Biochemist: The target is a tetratricopeptide repeat protein from Phycisphaerae, and its helical surface mixes charged side chains with glycine, alanine and tyrosine. How can an antibody Fv cover the nonpolar parts without stranding the charges?

Target: MSERIEQLQKLLETDPNDPFCLYGLAQEYGKEDDHEQAVAWYDRTLEADANYCYAYYHKAKSLDELDRTEEARETLERGIERAQAVGDEKALGELAGYLDALT

Starting Fv: VH: QVQLQQSGAEVKKPGESLKISCKGSGYSRTGGSIGWVRQMPGKGLEWMGIIWRRAGIIRYSPSFQGQVTISADKSISTAYMQWSSLKASDTAMYYCARMSYYFRPGDYGYTILAYDIWGQGTMVTVSS VL: DIQMTQSPSTLSASVGDRVTITCRASQSIDDNLAWYQQKPGKAPKLLIYQASNLQSGVPSRFSGSESGTEFTLTISSLQPDDFATYYCQQVYDVRHTFGQGTKLEIK

Here is the predicted structure of the unmutated complex.
């Protein structure tokens, strides 16, 4: 277990729904190639903040690594919808671009 | 092999409509988004807009918003640019280009964002 | 919109010279910068992506670098085939703006 994961888990003890900490934890599991855990923590991130646009992007990437490609596509479609709703044009382009590449 | 073939040169009068095409071939699982670029005679490249074909999302440069329409067919093999009423100032070379999104298993993050495949260009001349 | 300011507008150089072309972004764009070469009557050709990555088939005399919001295209030893116009382009946001271009003329 990385020192970074331990630090984030400790911060979550005081604020269990902090989306930055939840997202950071998901990212760390993804870097360790633990895509099942990464997906679970991205889901926790999105439960805390459904407008966390990059969580959709990276959740889809982890799903694709797990050969769960249909779930990855659905995740990107939801992320595109949320990015449009909040006016996050940068995330929109990145989500839409990944959806075009996902075949 | 991915290639983009554009429709042929056009000579038009002001007020006429025009629809030009950009047809992709060799499309595979890698897909790609199509951007449109204008180049007026002797001038630089101007980004006009992009279509993310699978998402059905279109974005325009502010200078071209409302001036042209970007679209694609259902098969996503052909993208279009359309004018409802041409002006003499629309005289230019028009390129389509594919924006590449390179995805690698195990790679966490973006890898390639650039226009790697270009059509040959469509010359549009608008004069009375 | 993110403005891309390219300099110089025109550059005259001799075969064998080291040539540097600069592009400055109006805001941070990370490494989301591409360089293109365009010869008269031809479509642009991608040279560099992600600020510094050489596209397949591009000669190694071409290189790209970045420092903050400033991006540089370098040709280490100019060849006759390098006479062209060069453009930078940001691909950071959804509106992929080009620089104004640099015409490289051979003395």

Structural biologist: The structures and outcomes here are a model's predictions, plausible but unmeasured. I number each chain sequentially and mark antibody residues HC or LC; unmarked residues are the target's. The parent is the best design so far.

Biochemist: If we introduce HC Gly32→Pro, HC Ser33→Arg and HC Arg104→Leu, should we expect improvement?

Structural biologist: No, expect a steep decline, with no reliable pose. The parent's HC Ser33 hydrogen-bonds to Asp100, and arginine may not fit there, though any of the three could be responsible.

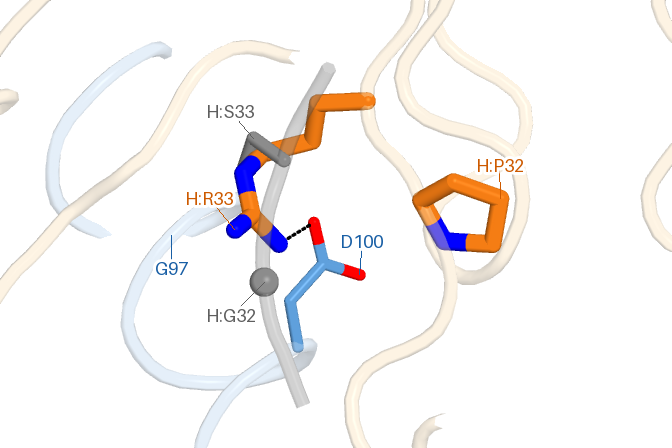
HC Ser33→Arg and HC Gly32→Pro near Gly97 and Asp100, with old side chains gray, new ones orange and target residues blue. In every panel, a dashed line is a polar contact in that particular model; the text counts only contacts that most of the models share.

Biochemist: Do HC Trp52→Tyr and HC Tyr101→Phe leave binding unchanged?

Structural biologist: No, predicted binding rises, making this the parent. HC Tyr52 keeps Gly93 and Ala96, trading Asp100 for Gly97. HC Phe101 adds Tyr57, Glu94 and Tyr98 to its contacts with Gly97 and Ala101. Losing the hydroxyl may let that ring settle closer to the helix.

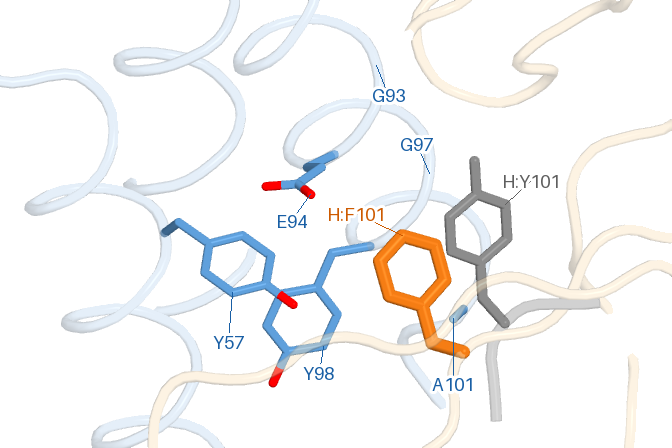
HC Tyr101→Phe among Tyr57, Glu94, Gly97, Tyr98 and Ala101.

Biochemist: Do HC Tyr52→Trp, HC Gly109→Tyr and HC Tyr110→Phe make it stick better?

Structural biologist: No, modelled binding worsens. The new rings at HC 109 and 110 reach His58 and Tyr57, but tryptophan gives up Gly97, and hydrogen bonds from HC Gly32 to Asp100 and HC Thr111 to Tyr57 disappear.

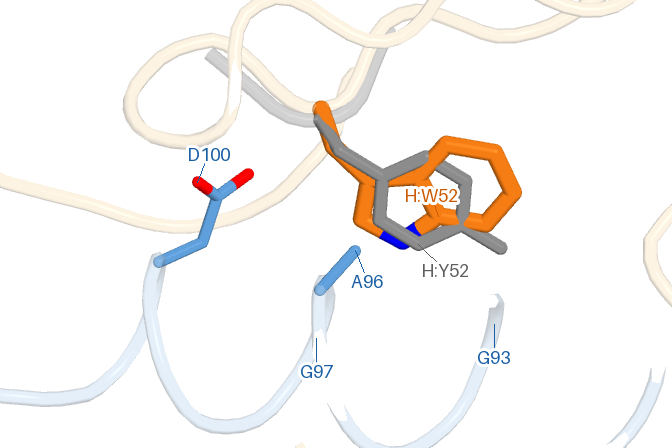
HC Tyr52→Trp beside Gly93, Ala96, Gly97 and Asp100.

Biochemist: How would HC Gly32→Arg, HC Arg53→Asp and HC Thr111→Pro change the interaction?

Structural biologist: They are predicted to weaken it. Proline touches Glu94 but lacks threonine's hydroxyl, and the Tyr57 hydrogen bond goes. HC 32 loses its backbone bond to Asp100. HC Asp53 keeps its own, but may bring charge repulsion.

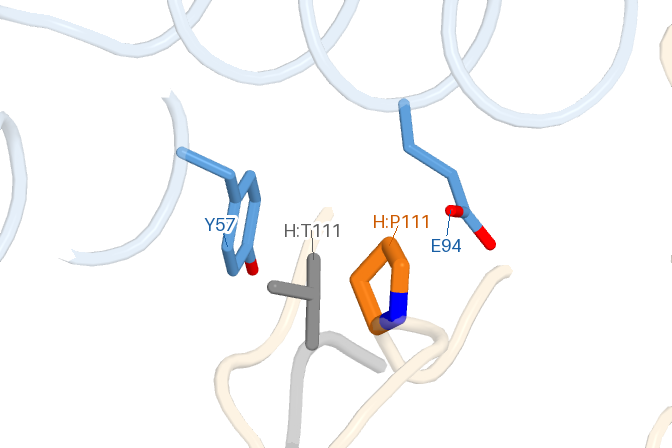
HC Thr111→Pro near Tyr57 and Glu94.

Biochemist: Is the mutant with HC Tyr52→Ser, HC Tyr108→Gln and HC Thr111→Met predicted to bind better?

Structural biologist: No, far worse, and it cannot be placed reliably. It removes the ring covering Gly93, Ala96 and Gly97, the ring against Gln27, Gly30 and Lys31, and the threonine bonded to Tyr57, probably too much at once.

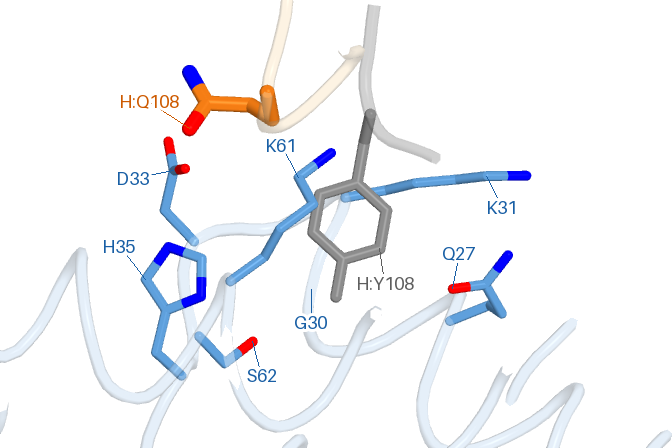
HC Tyr108→Gln laid onto the parent's pose, near Gln27, Gly30, Lys31 and Ser62.

Biochemist: Would adopting HC Tyr52→His and HC Phe103→Gln improve our hit?

Structural biologist: No, expect a major setback. Histidine retains only Ala96, while glutamine merely grazes Lys61, where phenylalanine lies against both Lys61 and Tyr98. Both replacements offer less nonpolar surface, a likely cause.

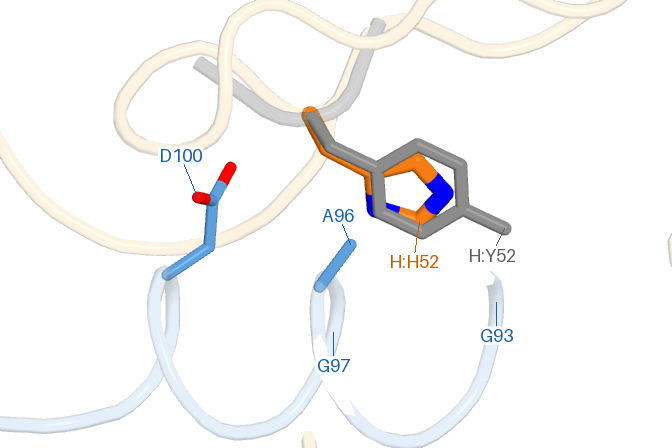
HC Tyr52→His beside Gly93, Ala96, Gly97 and Asp100.

Biochemist: Should we expect a gain from HC Ser33→Gly, HC Arg54→Leu and HC Ala55→Ile?

Structural biologist: No, expect a sharp drop, with no dependable pose. Glycine cannot replace serine's bond to Asp100, nor leucine the arginine's bonds to the backbone of Leu99 and Leu102. Isoleucine may also crowd the helix.

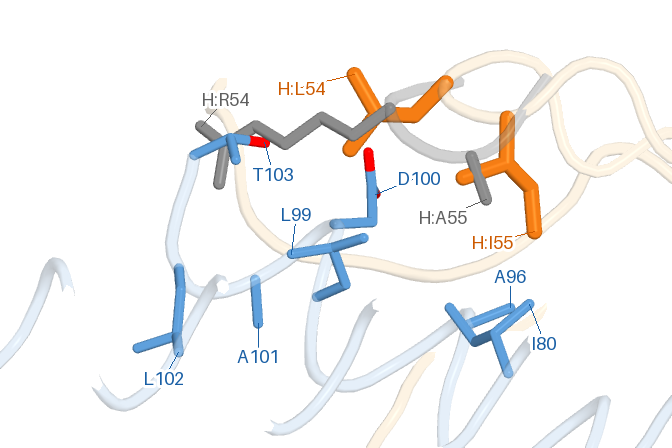
HC Arg54→Leu and HC Ala55→Ile near Ile80, Ala96, Leu99, Asp100 and Leu102.

Biochemist: Is binding unchanged by HC Arg53→Asn, HC Phe101→Tyr and HC Tyr108→Phe?

Structural biologist: No, predicted binding falls. HC Tyr101 retreats to just Gly97 and Ala101. HC Phe108, lacking a hydroxyl, loses the Ser62 hydrogen bond and moves toward His35 and His58. HC Asn53 preserves the backbone bond to Asp100.

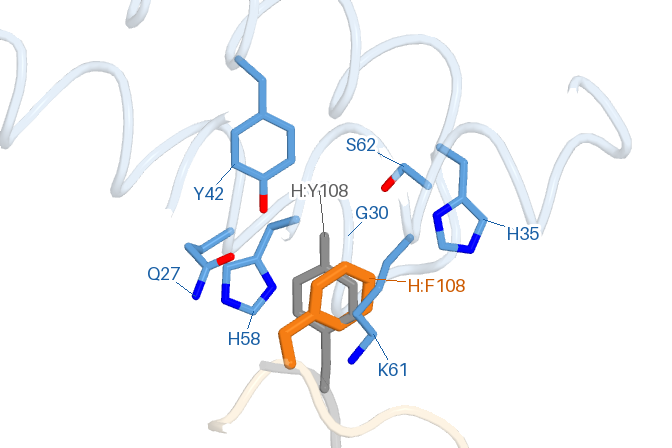
HC Tyr108→Phe among Gln27, Gly30, His35, His58 and Ser62.

Biochemist: Does it hold better with HC Arg53→Gln, HC Asp107→Ser, HC Tyr110→Ser and LC Val94→Thr?

Structural biologist: Yes, modelled binding improves, and all four carry forward. Valine only brushes Glu89, whereas the similarly sized threonine hydrogen-bonds to it, a plausible contribution. HC Gln53 still bonds to Asp100 through its backbone, and the serines replace residues making little contact.

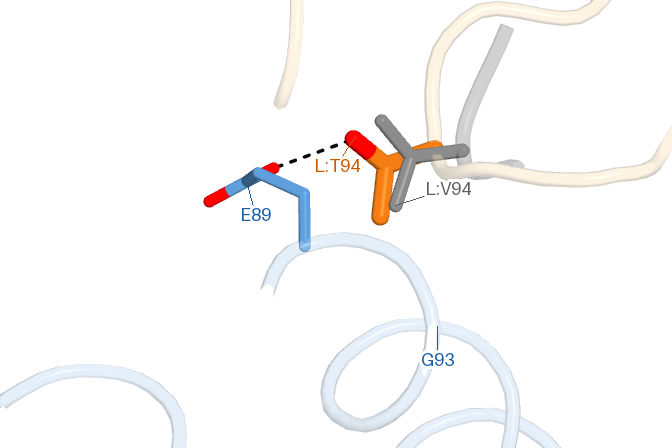
LC Val94→Thr beside Glu89 and Gly93.

Biochemist: What would HC Ile57→Val, LC Asp30→Glu and LC Asn32→Tyr do to the interaction?

Structural biologist: They are predicted to strengthen it, giving a new parent. LC Asn32 has no persistent contact, but the longer tyrosine rests against Lys90 and Glu94 and hydrogen-bonds to both, which may explain the gain. HC Val57 keeps Leu92 but loses Gln84; LC Glu30 stays peripheral.

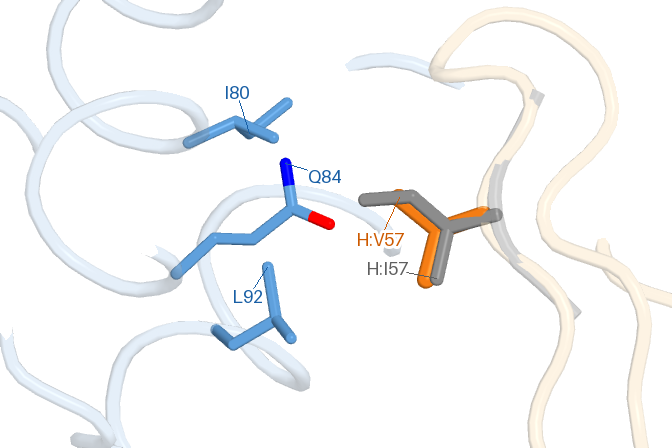
HC Ile57→Val near Ile80, Gln84 and Leu92.

Biochemist: Is the HC Met99→Leu, HC Ser100→Gly and LC Asp93→Asn mutant predicted to be the better binder?

Structural biologist: Yes, predicted better, so it becomes the parent. LC Asn93 settles against Glu89, perhaps because a repelling charge is gone. Neither HC position steadily touches the target, but they may adjust their loop: HC Gly109 gains a backbone bond to Tyr57, and HC Thr111 meets Glu94.

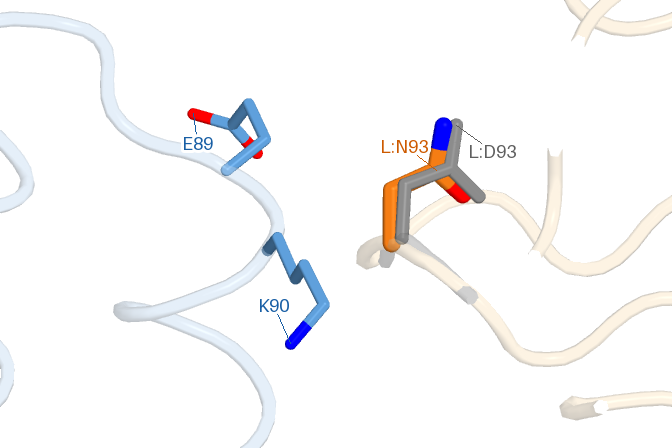
LC Asp93→Asn beside Glu89 and Lys90.

Biochemist: Would switching to HC Thr30→Ser and HC Gly31→Asn improve our hit?

Structural biologist: No, it's a lateral move in the predictions, so the parent stays. Before and after, HC 30 only skims Asp100 and HC 31 has no lasting contact.

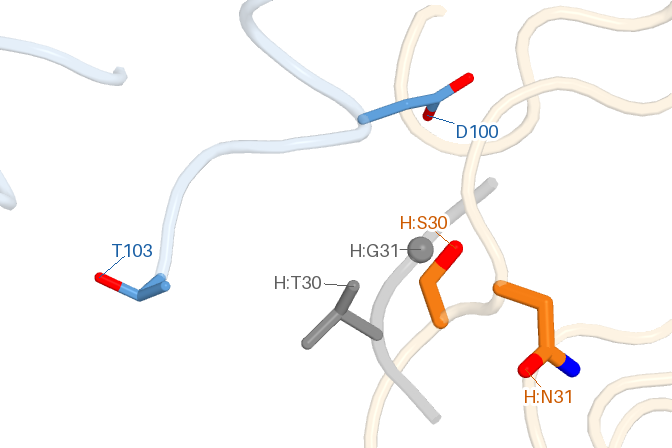
HC Thr30→Ser and HC Gly31→Asn near Asp100 and Thr103.

Biochemist: If we introduce HC Tyr52→Asn and HC Arg59→Asn, should binding improve?

Structural biologist: No, expect a large decline and an uncertain pose. Asparagine is probably too small to cover Gly93, Ala96 and Gly97, and it cannot replace HC Arg59's salt bridge with Glu89.

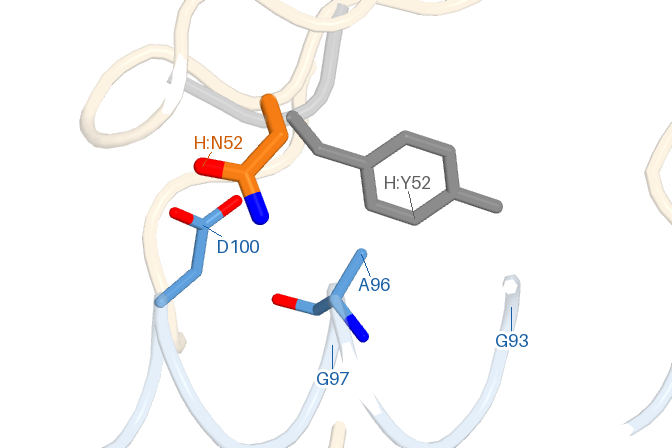
HC Tyr52→Asn laid onto the parent's pose, beside Gly93, Ala96 and Gly97.

Biochemist: Do HC Tyr52→Met, HC Arg54→Leu, HC Phe103→Pro and HC Ser110→Gly leave binding as it is?

Structural biologist: No, predicted binding drops steeply. Methionine holds only Ala96, leucine touches Leu99 and Thr103 without arginine's hydrogen bonds, and proline abandons Lys61 and Tyr98. HC 110 remains marginal. Nonpolar character alone seems insufficient.

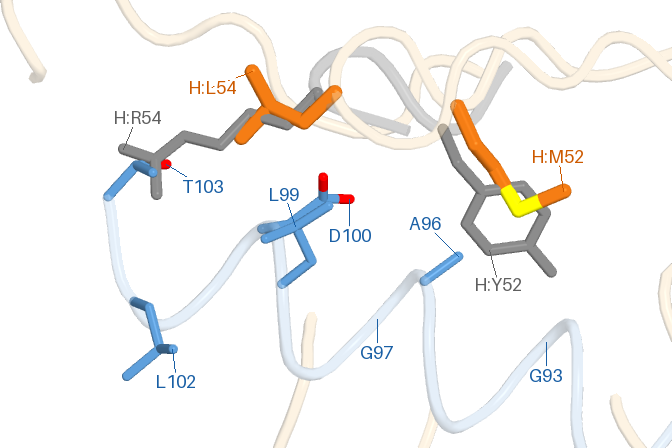
HC Arg54→Leu and HC Tyr52→Met near Gly93, Ala96, Gly97, Leu99 and Leu102.

Biochemist: Do HC Phe101→Ser, HC Tyr108→Gln and LC Thr94→Leu tighten the grip?

Structural biologist: No, modelled binding is much worse, and the pose shifts. Serine hardly reaches the surface phenylalanine covers. Glutamine loses tyrosine's contacts, including its bond to Tyr42, and just skirts Glu65. Leucine touches Glu89, Leu92 and Gly93 but forfeits the Glu89 hydrogen bond.

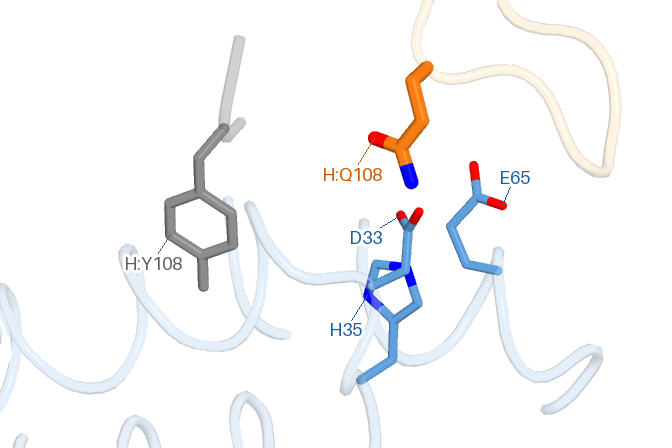
HC Tyr108→Gln near Asp33, His35 and Glu65, with the parent laid onto the new pose.

Biochemist: Which design comes out best?

Structural biologist: The parent that last gained HC Leu99, HC Gly100 and LC Asn93. It is predicted to bind far better than the start, with a confidently modelled interface.

Final Fv: VH: QVQLQQSGAEVKKPGESLKISCKGSGYSRTGGSIGWVRQMPGKGLEWMGIIYQRAGVIRYSPSFQGQVTISADKSISTAYMQWSSLKASDTAMYYCARLGFYFRPGSYGSTILAYDIWGQGTMVTVSS VL: DIQMTQSPSTLSASVGDRVTITCRASQSIEDYLAWYQQKPGKAPKLLIYQASNLQSGVPSRFSGSESGTEFTLTISSLQPDDFATYYCQQVYNTRHTFGQGTKLEIK

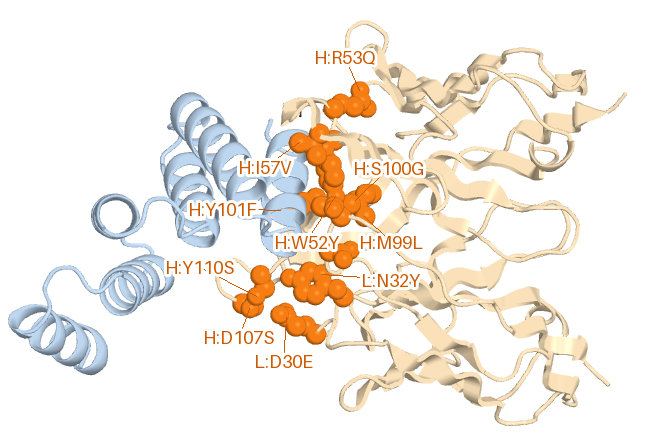
The final complex, with the target pale blue, the binder pale orange and side chains differing from the start as orange spheres.

Biochemist: So what does this target want?

Structural biologist: Mutations came in groups, so individual credit is inferred. The predictions favor aromatic rings against the helices, where glycine and alanine leave room: HC Tyr52 over Gly93, Ala96 and Gly97, HC Phe101 by Gly97 and Ala101, HC Phe103 against Lys61 and Tyr98, and HC Tyr108 by Gly30 and Tyr42.

They also favor polar partners around those rings: HC Ser33 and HC Arg54 near Asp100, HC Thr111 for Tyr57 and Glu94, LC Tyr32 for Lys90 and Glu94, and HC Arg59 and LC Thr94 for Glu89. They argue against replacing the rings with small or flexible side chains, stripping those hydrogen bonds, or placing an acid beside Glu89.